# Designing a nanobody against an alphaproteobacterial DUF306 domain-containing protein

Target, a DUF306 domain-containing protein from Alphaproteobacteria, possibly one domain of it: MQATRGSIQFLGRLSGAGELACDGEPMGHATFEIDGFRARTGEVVGSGEIRMTPAELDRAFGRTNLTLTTDEGRVLAVRFSGKRHNASENAAHADITGDLPAAKHWRR

Starting nanobody, numbered sequentially like the target: QVQLVESGGGLVQAGGTLKLSCAASGSIDDIYKMAWYRQAPGKQRELVASIYSDGYTLYADSVKGRFTISKDNAENTLYLRMNSLKPEDTAVYYCKAFTLLDKRSTSYWGQGTQVTVSS

Every structure here is predicted, and every verdict on binding is computed from those predictions, not measured.

## Tyrosine 52 to phenylalanine, arginine 104 to glutamine

The first variant carries tyrosine 52 to phenylalanine in CDR2 and arginine 104 to glutamine in CDR3, and it underperforms the starting nanobody, the baseline, in silico. Tyr52 packs against target Phe10 and Asp35 and hydrogen-bonds to Asp35. Phe52 keeps the packing but, lacking a hydroxyl, loses the bond. Arg104 sits near like-charged target Arg79; Gln104 makes only marginal contact with Arg79 and Asp95. Elsewhere, binder Tyr32 loses its packing on Asp35 and Ser47, and Ser105 its bond to Ser47, while Ser53 gains one to the backbone of Ile8. The two mutations' effects cannot be separated.

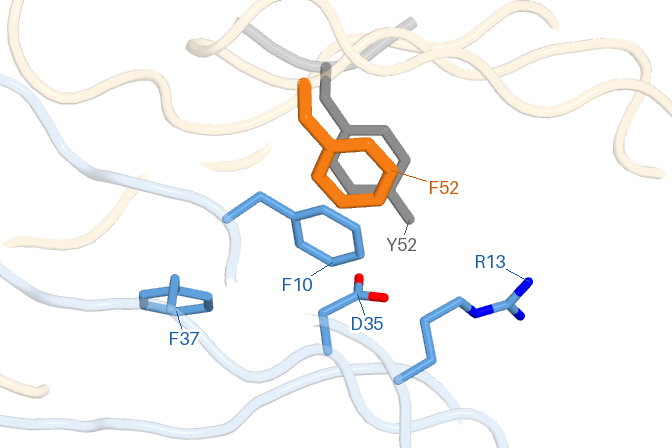
Tyrosine 52 to phenylalanine, old side chain gray and new one orange, with target Phe10, Arg13, Asp35 and Phe37 in blue. Dashes in these pictures mark polar contacts in a single prediction; some don't hold up in repeat predictions, and the text doesn't count them.

## Leucine 58 to glutamate, phenylalanine 98 to glycine, serine 107 to glycine

Combining leucine 58 to glutamate in CDR2 with phenylalanine 98 to glycine and serine 107 to glycine in CDR3 is expected to reduce affinity greatly. In the baseline, Leu58 packs on target Arg13, while Phe98 and Ser107 both pack on His93. The variant's modelled complex is too uncertain to read new contacts from. Glycine has no side chain to pack with, so two contacts with His93 are probably forfeited.

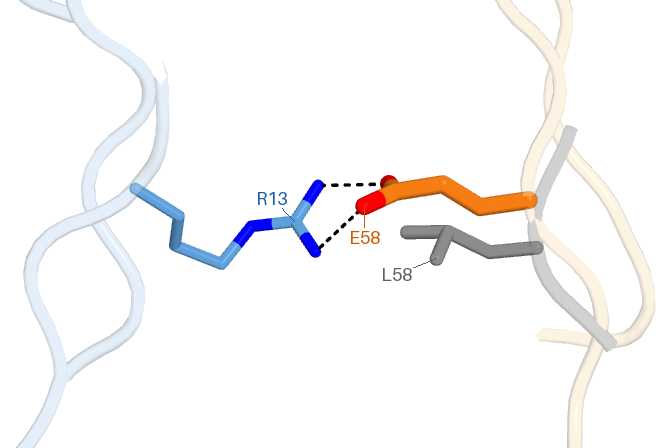
Leucine 58 to glutamate, shown with target Arg13.

## Leucine 58 to glutamate, arginine 104 to aspartate

Leucine 58 to glutamate and arginine 104 to aspartate together underperform the baseline by a wide margin in silico. Leu58 rests on target Arg13, and Arg104 lies close to Arg79. On charge alone, an acidic residue might seem welcome beside either arginine, but the prediction yields no reliable placement for the variant. The contacts therefore do not explain the result.

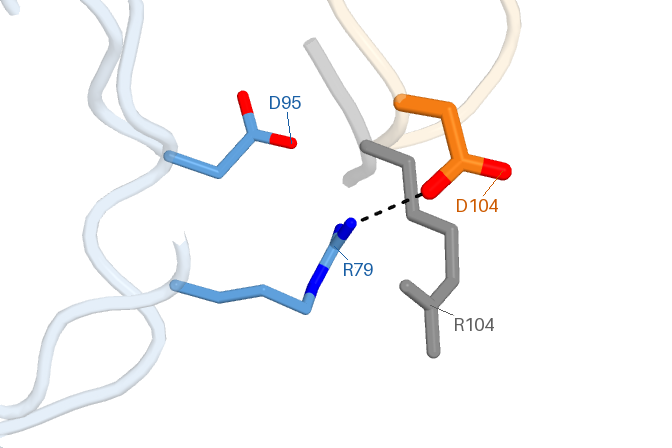
Arginine 104 to aspartate, shown with target Arg79 and Asp95.

## Leucine 58 to phenylalanine, serine 105 to arginine

With leucine 58 to phenylalanine and serine 105 to arginine, a large loss of affinity is predicted. Ser105, in CDR3, is busy in the baseline: its side chain hydrogen-bonds to target Ser47 and His93 and packs on His93, and its backbone bonds to Ser81 and Asp95. Arginine is far larger, so it may not fit where serine does. Phe58 stays hydrophobic but is bulkier than the leucine that meets Arg13. The model offers no dependable pose to test either idea.

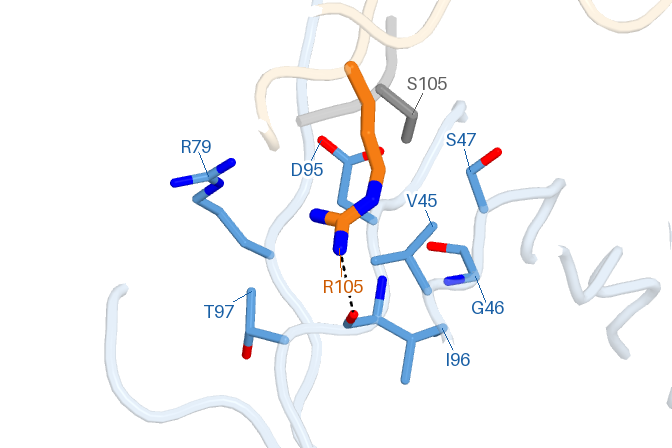
Serine 105 to arginine, shown with target Val45, Gly46, Ser47, Arg79, Asp95, Ile96 and Thr97.

## Leucine 58 to phenylalanine, phenylalanine 98 to alanine, serine 105 to aspartate

This variant joins leucine 58 to phenylalanine, phenylalanine 98 to alanine and serine 105 to aspartate, and it too is expected to reduce affinity greatly. Ala98 is too small to replace the aromatic surface that Phe98 lays on target His93. Asp105 would also bring a negative charge near Asp95, a likely source of repulsion. The predicted complex is poorly defined, so the blame cannot be divided.

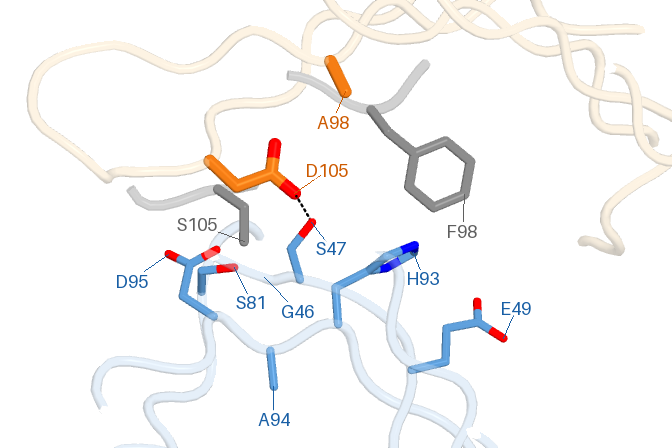
Serine 105 to aspartate and phenylalanine 98 to alanine, shown with target Gly46, Ser47, Glu49, Ser81, His93, Ala94 and Asp95.

## Tyrosine 52 to glycine, tyrosine 56 to phenylalanine

Tyrosine 52 to glycine and tyrosine 56 to phenylalanine, both in CDR2, leave the variant far behind the baseline in silico. Tyr52 packs on target Phe10 and Asp35 and bonds to Asp35; Tyr56 packs on Phe10 and Arg108. Phe56 retains an aromatic ring, whereas Gly52 removes one altogether. That missing ring is the likelier problem, though the mutations were not separated and the variant's pose is not trustworthy.

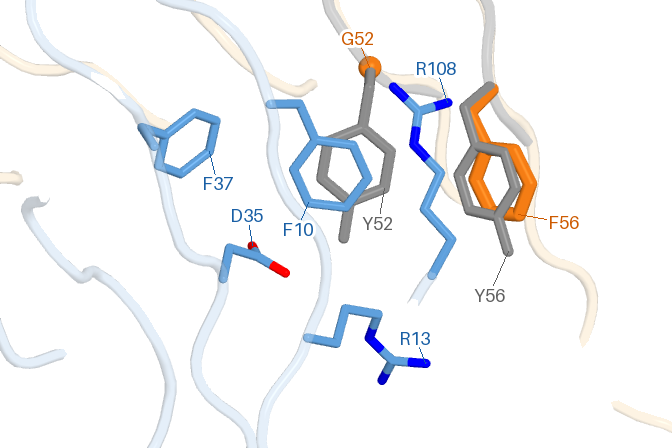
Tyrosine 56 to phenylalanine and tyrosine 52 to glycine, laid onto the earlier design's pose, with target Phe10, Arg13, Asp35, Phe37 and Arg108.

## Tyrosine 52 to asparagine, tyrosine 56 to aspartate, serine 105 to arginine

Tyrosine 52 to asparagine, tyrosine 56 to aspartate and serine 105 to arginine make a variant with a much lower predicted affinity. Both tyrosines pack on target Phe10 in the baseline, and neither replacement is aromatic, so that hydrophobic contact probably weakens. Arg105 again puts a long, charged side chain where a small serine bonds to Ser47 and His93. No well-defined complex emerges.

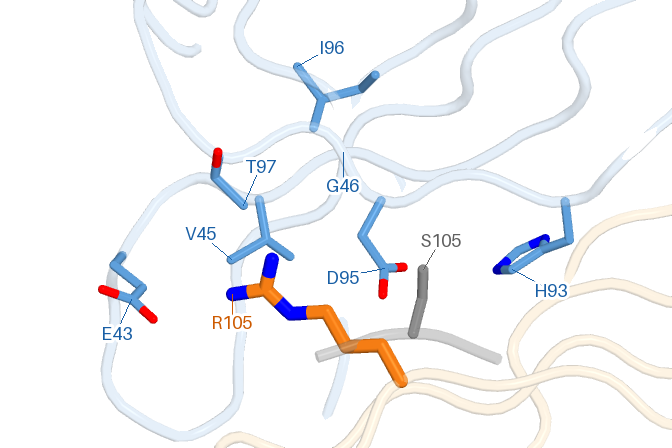
Serine 105 to arginine, shown with target Glu43, Val45, Gly46, His93, Asp95, Ile96 and Thr97.

## Tyrosine 52 to phenylalanine, tyrosine 56 to asparagine

Tyrosine 52 to phenylalanine with tyrosine 56 to asparagine is expected to reduce affinity, by a plain rather than a large margin. Here the pose is readable. Phe52 still packs on target Phe10 and Asp35 without the bond to Asp35. Asn56 still touches Phe10 and exchanges packing on Arg108 for a hydrogen bond to it. Around them, Tyr32 loses its packing on Asp35, Gln44 its bond to the backbone of Ser88, and Leu58 its contact with Arg13. These scattered losses may outweigh the one new bond.

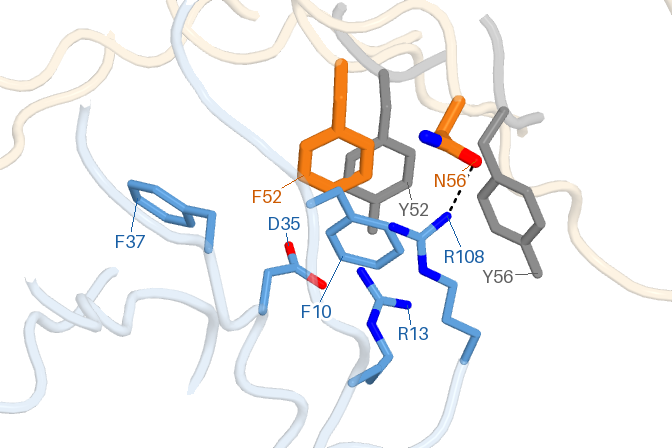
Tyrosine 52 to phenylalanine and tyrosine 56 to asparagine, shown with target Phe10, Arg13, Asp35, Phe37 and Arg108.

## Arginine 104 to lysine, serine 105 to tyrosine, serine 107 to threonine

Three neighboring CDR3 mutations, arginine 104 to lysine, serine 105 to tyrosine and serine 107 to threonine, underperform heavily in silico. Lys104 keeps the positive charge facing target Arg79, and Thr107 is a modest change to a residue that packs on His93. Tyr105 is the most drastic swap in size, and may be too large for the place where Ser105 bonds to Ser47 and His93. With no firm pose, this remains a suspicion.

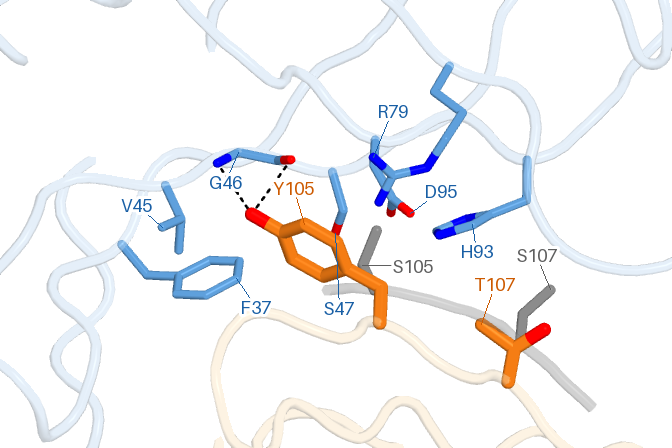
Serine 105 to tyrosine and serine 107 to threonine, shown with target Phe37, Val45, Gly46, Ser47, Arg79, His93 and Asp95.

## Tyrosine 52 to histidine, leucine 58 to glutamate, serine 105 to proline

The variant with tyrosine 52 to histidine, leucine 58 to glutamate and serine 105 to proline is predicted to bind far more weakly than the baseline. Proline has no side-chain hydroxyl and no backbone N–H, so it probably cannot reproduce all of Ser105's bonds to target Ser47, His93, Ser81 and Asp95. His52 and Glu58 also alter the contacts with Phe10, Asp35 and Arg13, and the uncertain model does not rank the three.

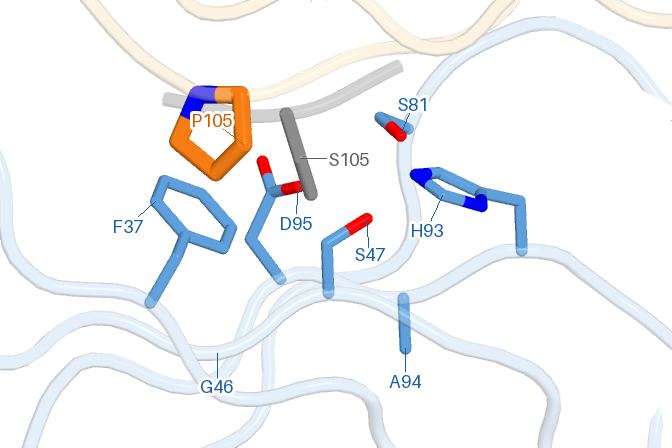
Serine 105 to proline, shown with target Phe37, Gly46, Ser47, Ser81, His93, Ala94 and Asp95.

## Lysine 33 to serine, tyrosine 52 to arginine

Lysine 33 to serine in CDR1 and tyrosine 52 to arginine in CDR2 are together expected to cut affinity sharply. Lys33 forms a salt bridge with target Asp35, the residue Tyr52 also packs on and bonds to. Neutral Ser33 cannot form that salt bridge. Arg52 could in principle supply a positive charge, but it gives up the aromatic ring on Phe10, and the variant finds no convincing pose.

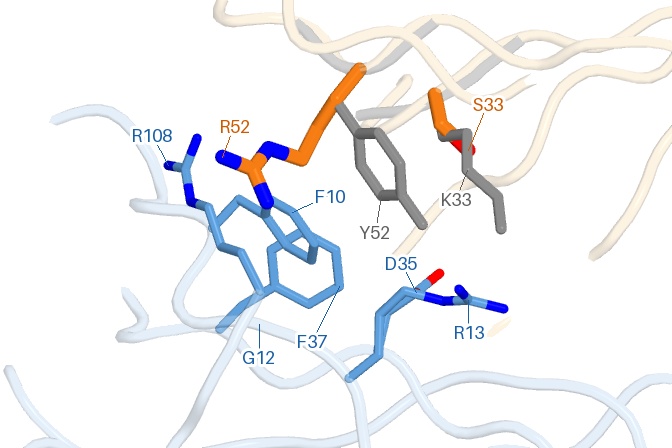
Tyrosine 52 to arginine and lysine 33 to serine, laid onto the earlier design's pose, with target Phe10, Gly12, Arg13, Asp35, Phe37 and Arg108.

## Aspartate 54 to leucine, arginine 104 to glycine

Changing aspartate 54 to leucine and arginine 104 to glycine makes a variant that falls far below the baseline in silico. Asp54, in CDR2, forms a salt bridge with target Arg108, which uncharged leucine cannot. Gly104 takes away the positive charge near Arg79, which might have been expected to help. Losing the salt bridge is the plainer explanation, but the structure is too uncertain to confirm it.

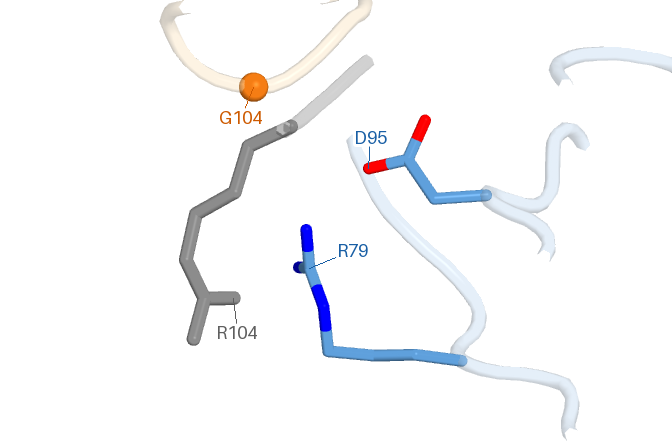
Arginine 104 to glycine, shown with target Arg79 and Asp95.

## Tyrosine 32 to glutamine, tyrosine 52 to phenylalanine, serine 107 to leucine

Tyrosine 32 to glutamine, tyrosine 52 to phenylalanine and serine 107 to leucine together outperform the baseline in silico, and all three are carried forward. Tyr32 packs on target Asp35, Phe37 and Ser47 and bonds to Ser47; Gln32 packs on Ile8 instead. Phe52 keeps Phe10 and Asp35 and adds Phe37, while Leu107 still packs on His93. Phe98 now reaches Phe37 and Ser47. Ser105 loses its bond to Ser47 and its backbone bond to Ser81 but gains a side-chain bond to Ser81, and Thr106 no longer bonds to the backbone of Gly82. More hydrophobic contact around Phe37 may offset the lost polar bonds; no single mutation can claim the gain.

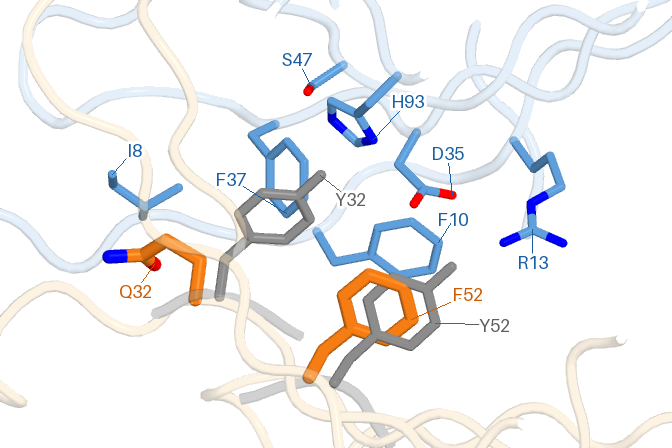
Tyrosine 52 to phenylalanine and tyrosine 32 to glutamine, shown with target Ile8, Phe10, Arg13, Asp35, Phe37, Ser47 and His93.

## Isoleucine 31 to leucine, lysine 103 to arginine

On the new baseline, isoleucine 31 to leucine and lysine 103 to arginine are expected to enhance affinity, and both are kept. Residue 31, in CDR1, has no steady target contact before or after. In CDR3, Arg103 preserves everything Lys103 does: the salt bridge with target Glu43, packing on Val45 and a backbone bond to Arg79. It adds a side-chain bond to the backbone of Thr97, which probably contributes, since arginine can form more hydrogen bonds than lysine.

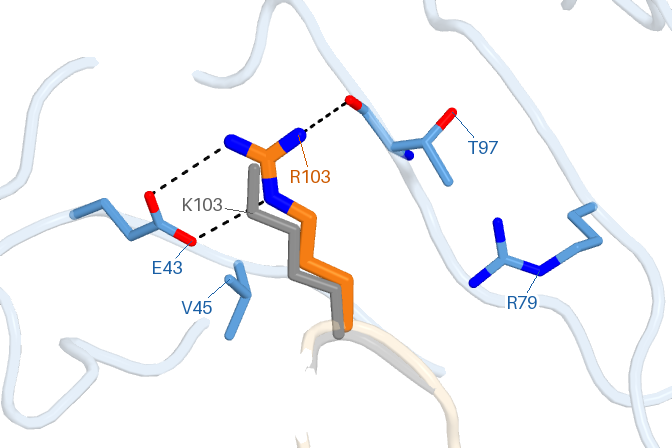
Lysine 103 to arginine, shown with target Glu43, Val45, Arg79 and Thr97.

## Tyrosine 56 to aspartate, aspartate 102 to asparagine, arginine 104 to glutamine

Tyrosine 56 to aspartate, aspartate 102 to asparagine and arginine 104 to glutamine give a variant that trails the updated baseline by a wide margin in silico. Yet its pose is readable: Asp56 still packs on target Phe10 and gains a salt bridge with Arg108. Residue 102 has no steady contact either way, and Gln104 has only slight contact with Arg79 and Asp95. The listed contacts do not account for so large a drop.

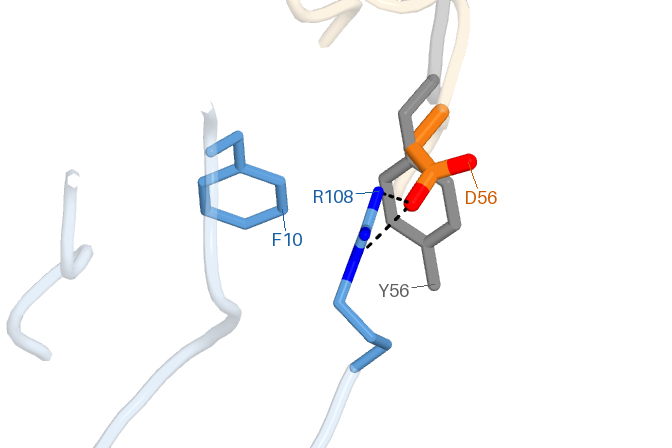
Tyrosine 56 to aspartate, shown with target Phe10 and Arg108.

## Aspartate 54 to tyrosine, leucine 58 to proline, serine 105 to asparagine

Aspartate 54 to tyrosine, leucine 58 to proline and serine 105 to asparagine are together expected to reduce affinity greatly. Tyr54 lacks the negative charge that pairs with target Arg108, so that salt bridge is probably lost. Pro58 replaces the leucine on Arg13, and Asn105 the serine that now bonds to Ser81 and Asp95. The model does not place this variant reliably.

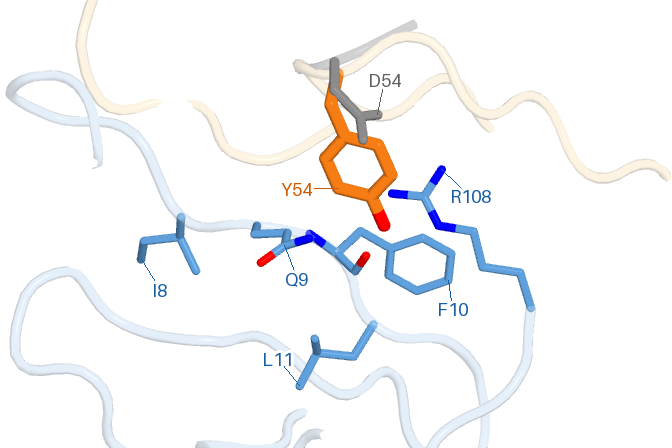
Aspartate 54 to tyrosine, laid onto the earlier design's pose, with target Ile8, Gln9, Phe10, Leu11 and Arg108.

## Lysine 33 to glutamine, leucine 100 to methionine, serine 105 to aspartate

Lysine 33 to glutamine, leucine 100 to methionine and serine 105 to aspartate underperform the baseline strongly in silico, so it stands. Gln33 is neutral and cannot keep the salt bridge with target Asp35. Met100 is a milder change to a residue packing on Phe37, Val45 and Ser47, while Asp105 places a negative charge near Asp95. Lost and clashing charges are a plausible cause, but the pose is unresolved.

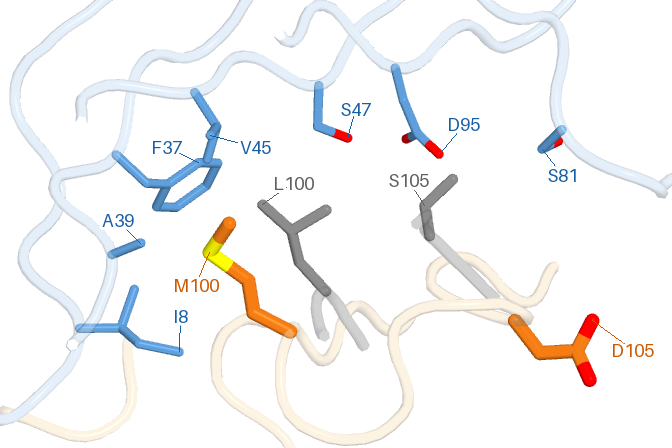
Leucine 100 to methionine and serine 105 to aspartate, shown with target Ile8, Phe37, Ala39, Val45, Ser47, Ser81 and Asp95.

## The best design overall

The best design is the baseline carrying leucine 31, glutamine 32, phenylalanine 52, arginine 103 and leucine 107. It is predicted to bind far better than the starting nanobody, and its modelled interface is confident.

Best design: QVQLVESGGGLVQAGGTLKLSCAASGSIDDLQKMAWYRQAPGKQRELVASIFSDGYTLYADSVKGRFTISKDNAENTLYLRMNSLKPEDTAVYYCKAFTLLDRRSTLYWGQGTQVTVSS

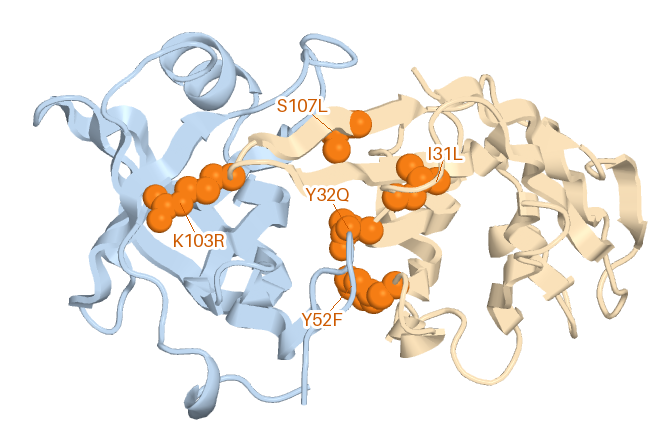
The whole final complex, target pale blue and binder pale orange, with the side chains that differ from the start as orange spheres.

## What this target wants from a binder

The predictions favor a hydrophobic center framed by matched charges. At the center, binder Phe52, Phe98 and Leu100 gather around target Phe37, with Phe52 also covering Phe10. Position 52 appears to want an aromatic ring: phenylalanine appears in both weaker and stronger variants, but glycine, asparagine, histidine and arginine occur only in much weaker ones. Tyr56 is best left alone, since even a new salt bridge to Arg108 did not rescue aspartate there.

Around the center, the predictions favor keeping Lys33 opposite Asp35, Asp54 opposite Arg108, and a positive residue at 103 opposite Glu43, with arginine the better-supported choice. The framework residues Tyr37, Gln44 and Arg45 contact Glu49, the 88–90 loop and His85; they were never varied, so their importance is untested.

Ser105 should stay small and able to hydrogen-bond: arginine, aspartate, tyrosine, proline and asparagine all accompany large predicted losses. Leu58 likewise has no successful replacement, whether acidic, aromatic or proline. Leucine suits position 107 in the best design. Arg104 looks awkward beside Arg79, yet no substitute improved a variant, and the contacts do not say why. Because every variant combined mutations, these are leanings, best tested one change at a time.